The target is an HPr family phosphocarrier protein from Candidatus Egerieicola: MHRYQVLFKDTKDVSDFVNIAMEYSMDMDIVLQRQMVDGKSFLGIASLLSRYRSEPLCLACAEKNPEFERRITRFLAA

The starting design is a 71-residue minibinder: SMYGNLIEAIEKLLAGDIEDMEKAIELIEKVHNGEDPEKSIEKIRKILEKHPQISDPLIDFIIEAARNLLQ

The predicted pose of the binder on its target:
Amino acid sequence: MHRYQVLFKDTKDVSDFVNIAMEYSMDMDIVLQRQMVDGKSFLGIASLLSRYRSEPLCLACAEKNPEFERRITRFLAA
Amino acid sequence: SMYGNLIEAIEKLLAGDIEDMEKAIELIEKVHNGEDPEKSIEKIRKILEKHPQISDPLIDFIIEAARNLLQ
Repeated sequence: MHRYQVLFKDTKDVSDFVNIAMEYSMDMDIVLQRQMVDGKSFLGIASLLSRYRSEPLCLACAEKNPEFERRITRFLAA
Repeated sequence: SMYGNLIEAIEKLLAGDIEDMEKAIELIEKVHNGEDPEKSIEKIRKILEKHPQISDPLIDFIIEAARNLLQ
């Protein structure tokens, strides 16, 4: 399991992230405050952010993929 | 795409009310095409507000997504 801290500034960031994530078959979860949603679900992530504004999220990926990592770099916190 | 993500969200949020779901999808298409977008966005908000299971912050998120369909 490979974990990243991600931060989404607005709805466009969430949409762009989801569209990238949908290109990969590996399981992905977004975790915050012990709640977990599908990392490929726009609505799921939106629901988390509607409750927990401006907090970094934990992205948990089943695999390590360097191409995916490069494509999500702008969402990585710190 | 934002359009595709927004349509899917509407389908899930309004699954229990086919009439409101179809109206909201039609309005999203009007926003995407630039057809009277501010009025269409207002109508989308009013539809979502009818459904108490959809929190106000989530409605705001969905409306922001709809505004992003404008260029």

The site is mostly helical, with a hydrophobic patch formed by the target's Val14, Phe42, Leu43, Ala46 and Leu49, bordered by polar residues such as Thr11, Ser15, Asn19 and Ser50. The binder meets it with helices 1 and 4. Every structure and outcome here is computed, not measured. Each candidate makes changes to the parent, meaning the best binder design so far.

Problem: True or false: M21Q, E22Q and A65F together weaken predicted binding.

Solution: True, it becomes far weaker. Binder positions 21 and 22, in helix 2, make no lasting target contact. In helix 4, Ala65 only grazes target Thr11 and Phe42, while Phe65 rests against both and Ser15. Binder Leu58 gains target Ser50, but binder Met2 loses target Ser15 and Phe42, and binder Phe61 loses target Val14. No single change can be blamed, and the parent stays.

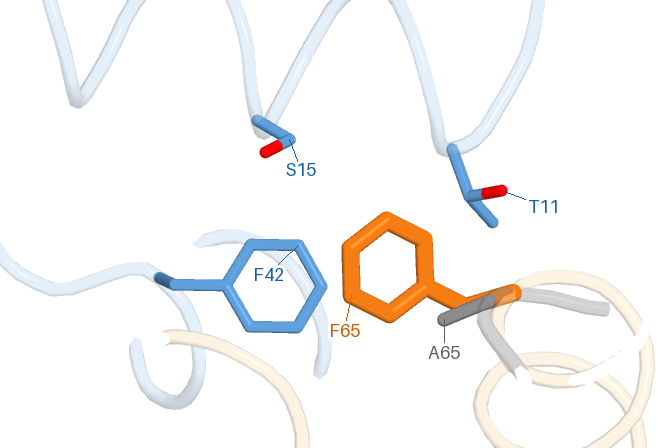
A65F, with the old side chain in gray, the new one in orange, and target Thr11, Ser15 and Phe42 in blue. These views use one predicted model apiece and draw its polar contacts as dashes; the text follows the consensus of the predictions, so the two can differ.

Problem: Would ordering I18E, M21Q and A24G give me a better predicted binder than I have now?

Solution: Yes, a better one is predicted, and it becomes the parent. All three positions lie in helix 2 and have no stable contact with the target before or after, so the contacts do not explain the gain.

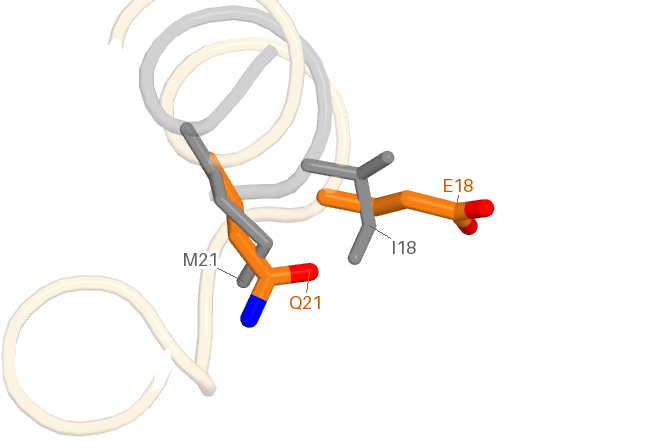
I18E and M21Q, with no target residue near enough to draw.

Problem: Does the P57F candidate retain less predicted affinity than the parent?

Solution: Yes, far less in the model. Binder Pro57, in helix 4, touches target Ser50, and phenylalanine also reaches target Leu49 and Arg53. Meanwhile, binder Met2 and Ala65 both lose target Thr11. The bulky ring may gain its local contacts by shifting the rest of the interface.

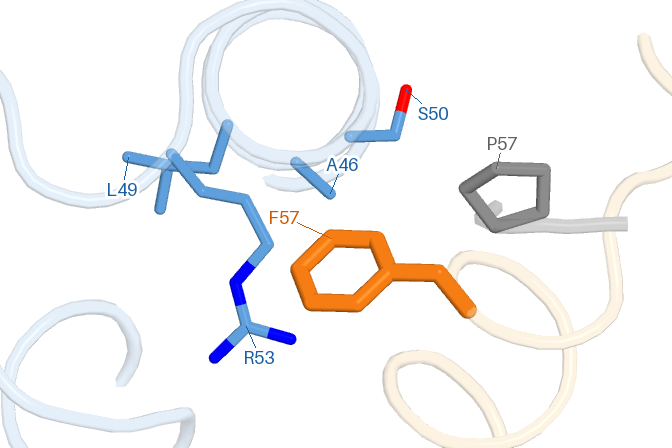
P57F beside target Ala46, Leu49, Ser50 and Arg53.

Problem: Put plainly, does F61W help or harm predicted binding?

Solution: It is predicted to help, and is carried forward. Binder Phe61, in helix 4, lies against target Thr11, Val14, Phe42, Ala46 and Leu49. Tryptophan keeps the first four and, in this model, trades Leu49 for Ser50. Its larger ring system probably covers this broad, mostly nonpolar surface more fully.

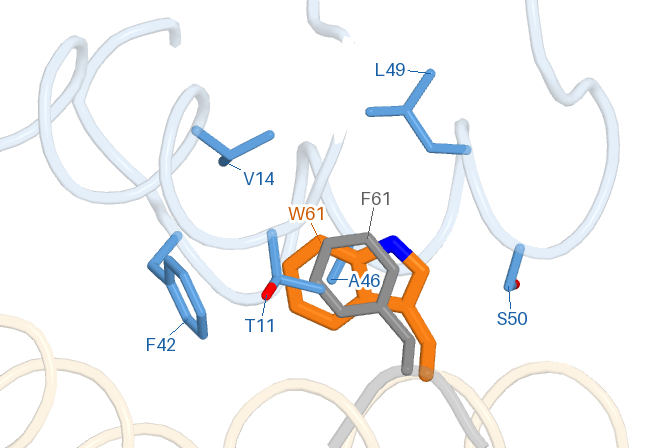
F61W among target Thr11, Val14, Phe42, Ala46, Leu49 and Ser50.

Problem: True or false: N5V makes the design a weaker binder in the model.

Solution: True, it is predicted to be much weaker. Binder Asn5, in helix 1, hydrogen-bonds to target Ser15 and leans on Phe42. With valine, no reliable bound arrangement emerges. A valine side chain cannot form hydrogen bonds, which suggests that this polar link helps position the helix.

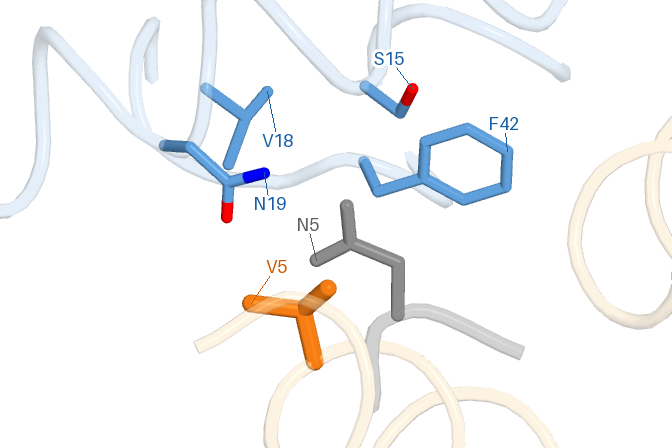
N5V near target Ser15, Val18, Asn19 and Phe42.

Problem: Should I expect a better binder if I order W61H with E64H?

Solution: No, expect a far worse one. In the parent's helix 4, Trp61 spans the hydrophobic patch and Glu64 touches target Thr11. The candidate cannot be placed on the target with confidence. Smaller, more polar histidine may be a poor substitute for tryptophan, though either change could be responsible.

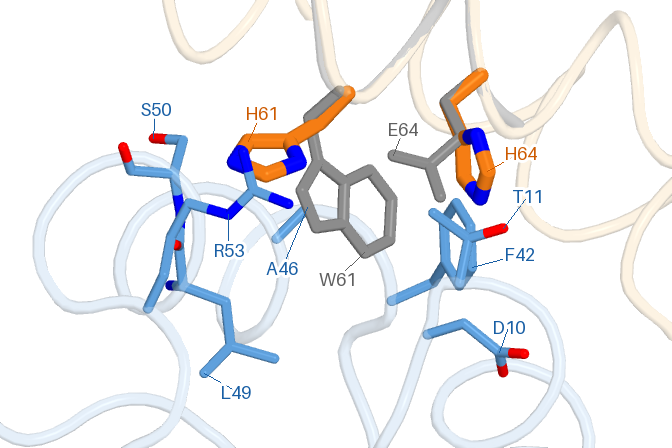
W61H and E64H overlaid on the parent's pose, near target residues including Thr11, Phe42 and Arg53.

Problem: Does L58D leave less predicted affinity than the parent has?

Solution: Yes, predicted affinity falls sharply. Binder Leu58, in helix 4, nestles against target Leu43, Ala46 and Ser50, whereas the aspartate candidate has no convincing docked position. Burying a charge against leucine and alanine likely strips away its water without offering a polar partner in return.

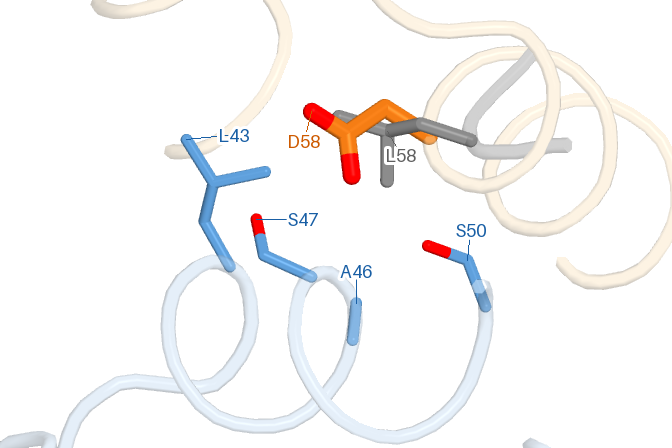
L58D overlaid on the parent's pose, with target Leu43, Ala46, Ser47 and Ser50.

Problem: Does I7A help or harm modelled binding?

Solution: It helps in the model, and joins the parent. Neither residue at this helix 1 position holds a contact with the target, but neighbouring binder Leu6 now meets target Phe42. Trimming the side chain may let the helix settle differently, an indirect effect.

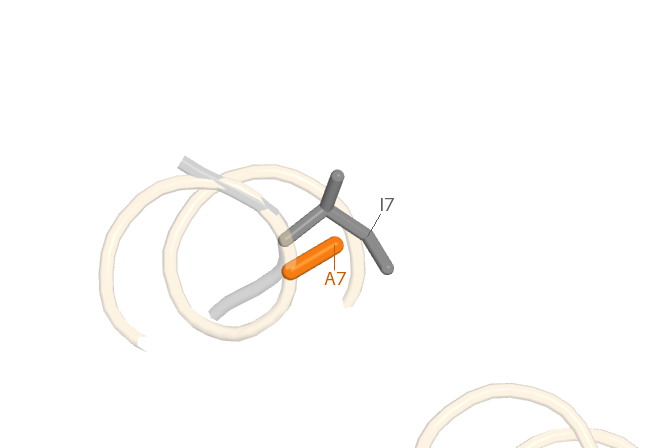
I7A, with no target residue within drawing range.

Problem: True or false: combining A9N, P57G and E64D weakens predicted binding.

Solution: True, and by a wide margin. In the parent, Ala9 in helix 1 touches target Phe42 and Leu43, Pro57 touches target Ser50, and Glu64 touches target Thr11. The candidate's placement is uncertain. Asparagine brings a polar group to a greasy surface, glycine adds flexibility and aspartate shortens the reach, so any of them might contribute.

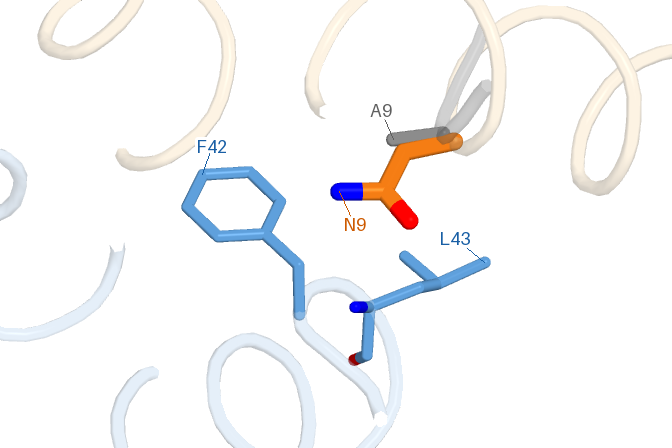
A9N overlaid on the parent's pose, beside target Phe42 and Leu43.

Problem: Would ordering P57F on the current parent, which has Trp61 and Ala7, give me a better predicted binder?

Solution: No, the prediction is again far worse. The ring keeps target Ser50 and adds Leu49, but binder Leu6 loses target Phe42 and binder Leu58 loses target Ser50. In two backgrounds, then, a local gain comes with losses elsewhere, suggesting that phenylalanine is too bulky here.

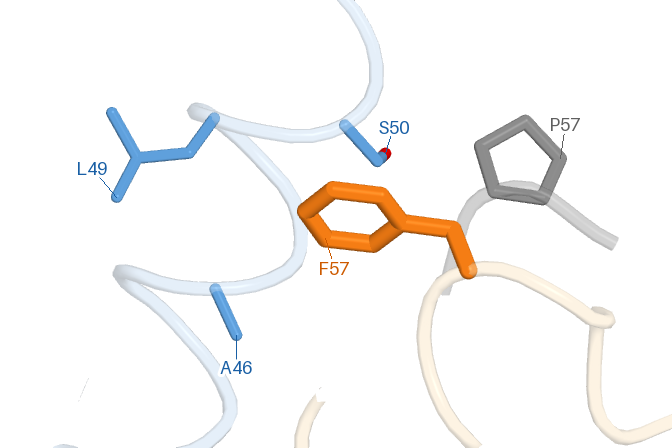
P57F next to target Ala46, Leu49 and Ser50.

Problem: Does the candidate with L6F, L58I and W61Y retain less computed affinity than the parent?

Solution: Yes, it is computed to retain far less. The parent's Leu6 contacts target Phe42, its Leu58 contacts target Leu43, Ala46 and Ser50, and its Trp61 spans the patch, including target Leu49. The replacements yield no trustworthy complex. All are fairly conservative, so shape may matter as much as greasiness, but their effects cannot be separated.

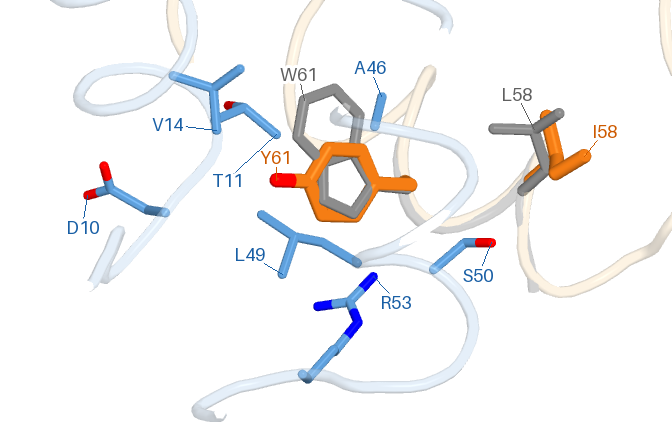
W61Y and L58I, with target residues including Thr11, Val14, Ala46 and Ser50.

Problem: In plain terms, do K12R and L58F help or harm predicted binding?

Solution: They harm it greatly in the model. Binder Lys12, in helix 1, and Leu58 both lie against target Leu43, and the candidate finds no dependable way to sit on the site. Arginine preserves the charge, so crowding by the rigid ring at 58 is a plausible cause, though it is not tested alone.

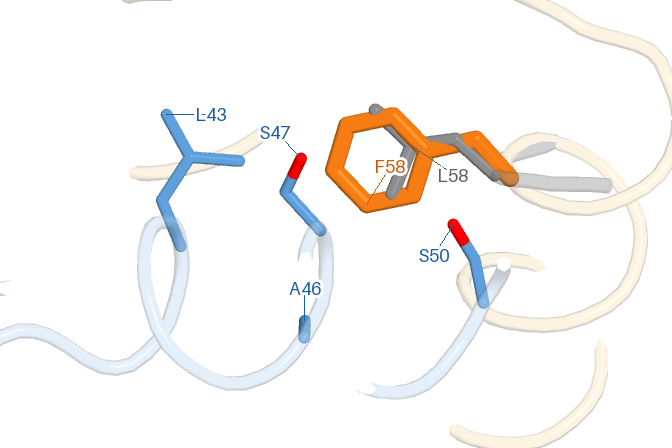
L58F facing target Leu43, Ala46, Ser47 and Ser50.

Problem: True or false: A65F with N68S makes a weaker predicted binder.

Solution: False, it is predicted to be stronger, and both changes are kept. Binder Ala65 touches only target Thr11, while Phe65 also covers target Lys12, Ser15 and Phe42. Further along helix 4, Asn68's hydrogen bond to target Thr11 gives way to Ser68 resting on target Lys12. Binder Leu58 gains target Ser47, binder Met2 loses target Ser15 and Phe42, and binder Leu6 also loses Phe42.

The ring appears to take over surface from helix 1. A65F also featured in the much poorer first candidate, so its companions or its background seem to matter. The smaller serine may make room, but neither change is isolated here.

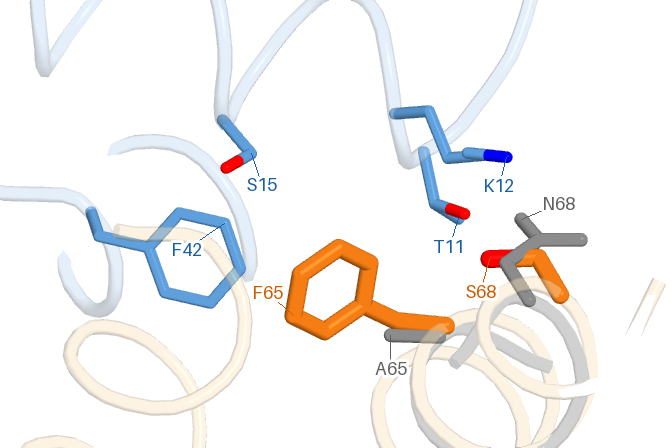
A65F and N68S with target Thr11, Lys12, Ser15 and Phe42.

Problem: Would ordering W61Y, I62Y and S68T be expected to give me a better binder?

Solution: No, a far worse one is expected. In the parent's helix 4, Trp61 covers the patch, Ile62 just brushes target Leu43 and Ala46, and Ser68 meets target Lys12. The candidate's binding geometry is unresolved. Both candidates with Tyr61 fare badly, hinting that its hydroxyl or narrower ring fits poorly, although each carries other changes.

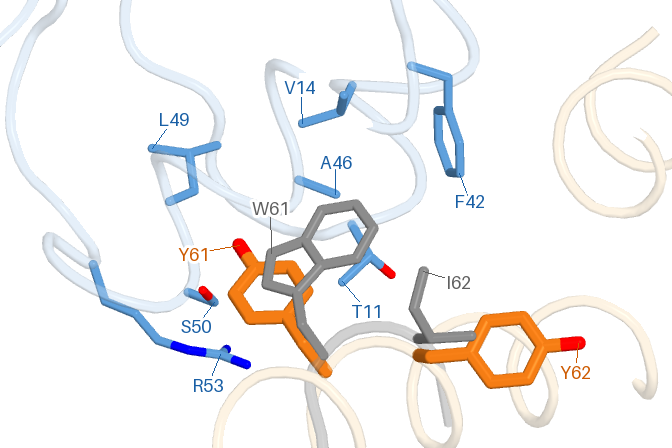
W61Y and I62Y overlaid on the parent's pose, near target residues including Val14, Phe42 and Ala46.

Problem: Does the F65L candidate hold less predicted affinity than the parent?

Solution: Yes, much less is predicted. Binder Phe65 lies across target Thr11, Lys12, Ser15 and Phe42, and with leucine the model no longer places the binder reliably. Hydrophobicity alone seems insufficient, and this parent probably depends on the ring's reach and flat face.

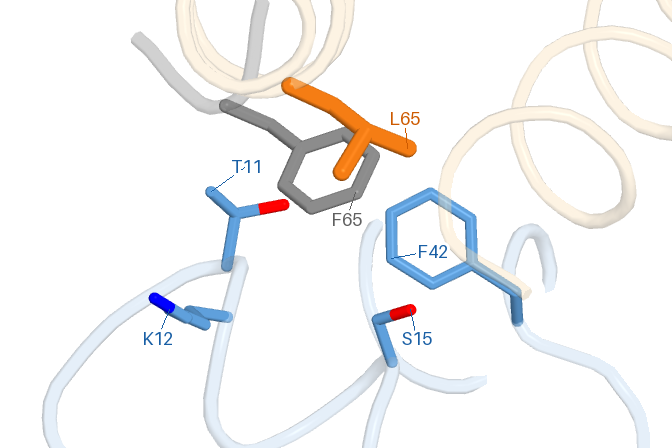
F65L beside target Thr11, Lys12, Ser15 and Phe42.

Problem: Does E64Q help or harm computed binding?

Solution: It does substantial harm in the model. Binder Glu64 touches target Thr11 and, in this parent, forms a salt bridge with Arg53 in a target loop. Glutamine keeps the Thr11 contact but loses the bridge, and binder Leu58 slips off target Ser47. Since the two side chains are similar in size, the charge is likely what matters.

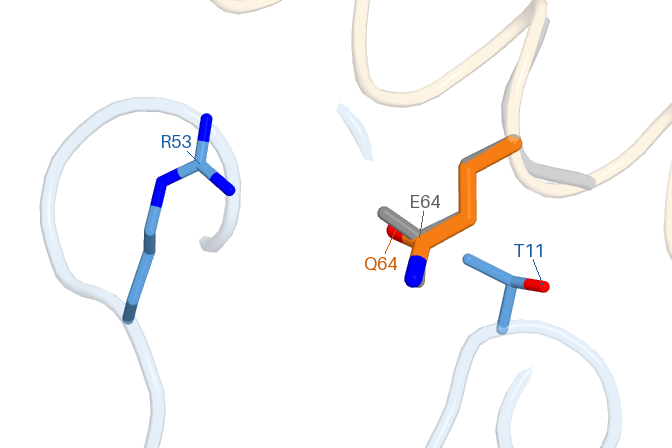
E64Q with target Thr11 and Arg53.

The best design carries I7A, I18E, M21Q, A24G, F61W, A65F and N68S, and is predicted to bind far better than the start: SMYGNLAEAIEKLLAGDEEDQEKGIELIEKVHNGEDPEKSIEKIRKILEKHPQISDPLIDWIIEFARSLLQ

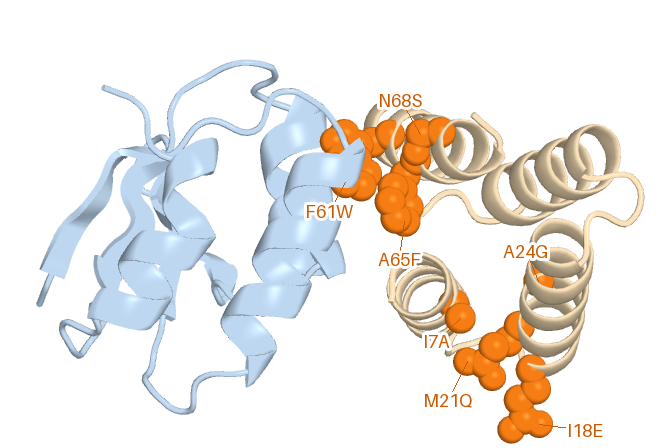
The final complex, with the target in pale blue, the binder in pale orange, and side chains that differ from the start as orange spheres.

For this target, the predictions favor a closely fitted hydrophobic face on binder helix 4: leucine at 58 against target Leu43 and Ala46, tryptophan at 61 across the central patch, and phenylalanine at 65, accompanied by serine at 68, toward target Lys12 and Phe42. They also favor two polar anchors, binder Asn5 hydrogen-bonding to target Ser15 and Asn19, and a negatively charged binder Glu64 pairing with target Arg53. Binder Ala9, Lys12 and Leu13 complete the cover over target Phe42 and Leu43, and positions outside the interface are worth varying too.

The predictions disfavor a bulky ring in place of binder Pro57, a negative charge at 58, leucine in place of Phe65, and removal of either polar anchor. An added contact is best judged alongside what happens to the rest of the interface.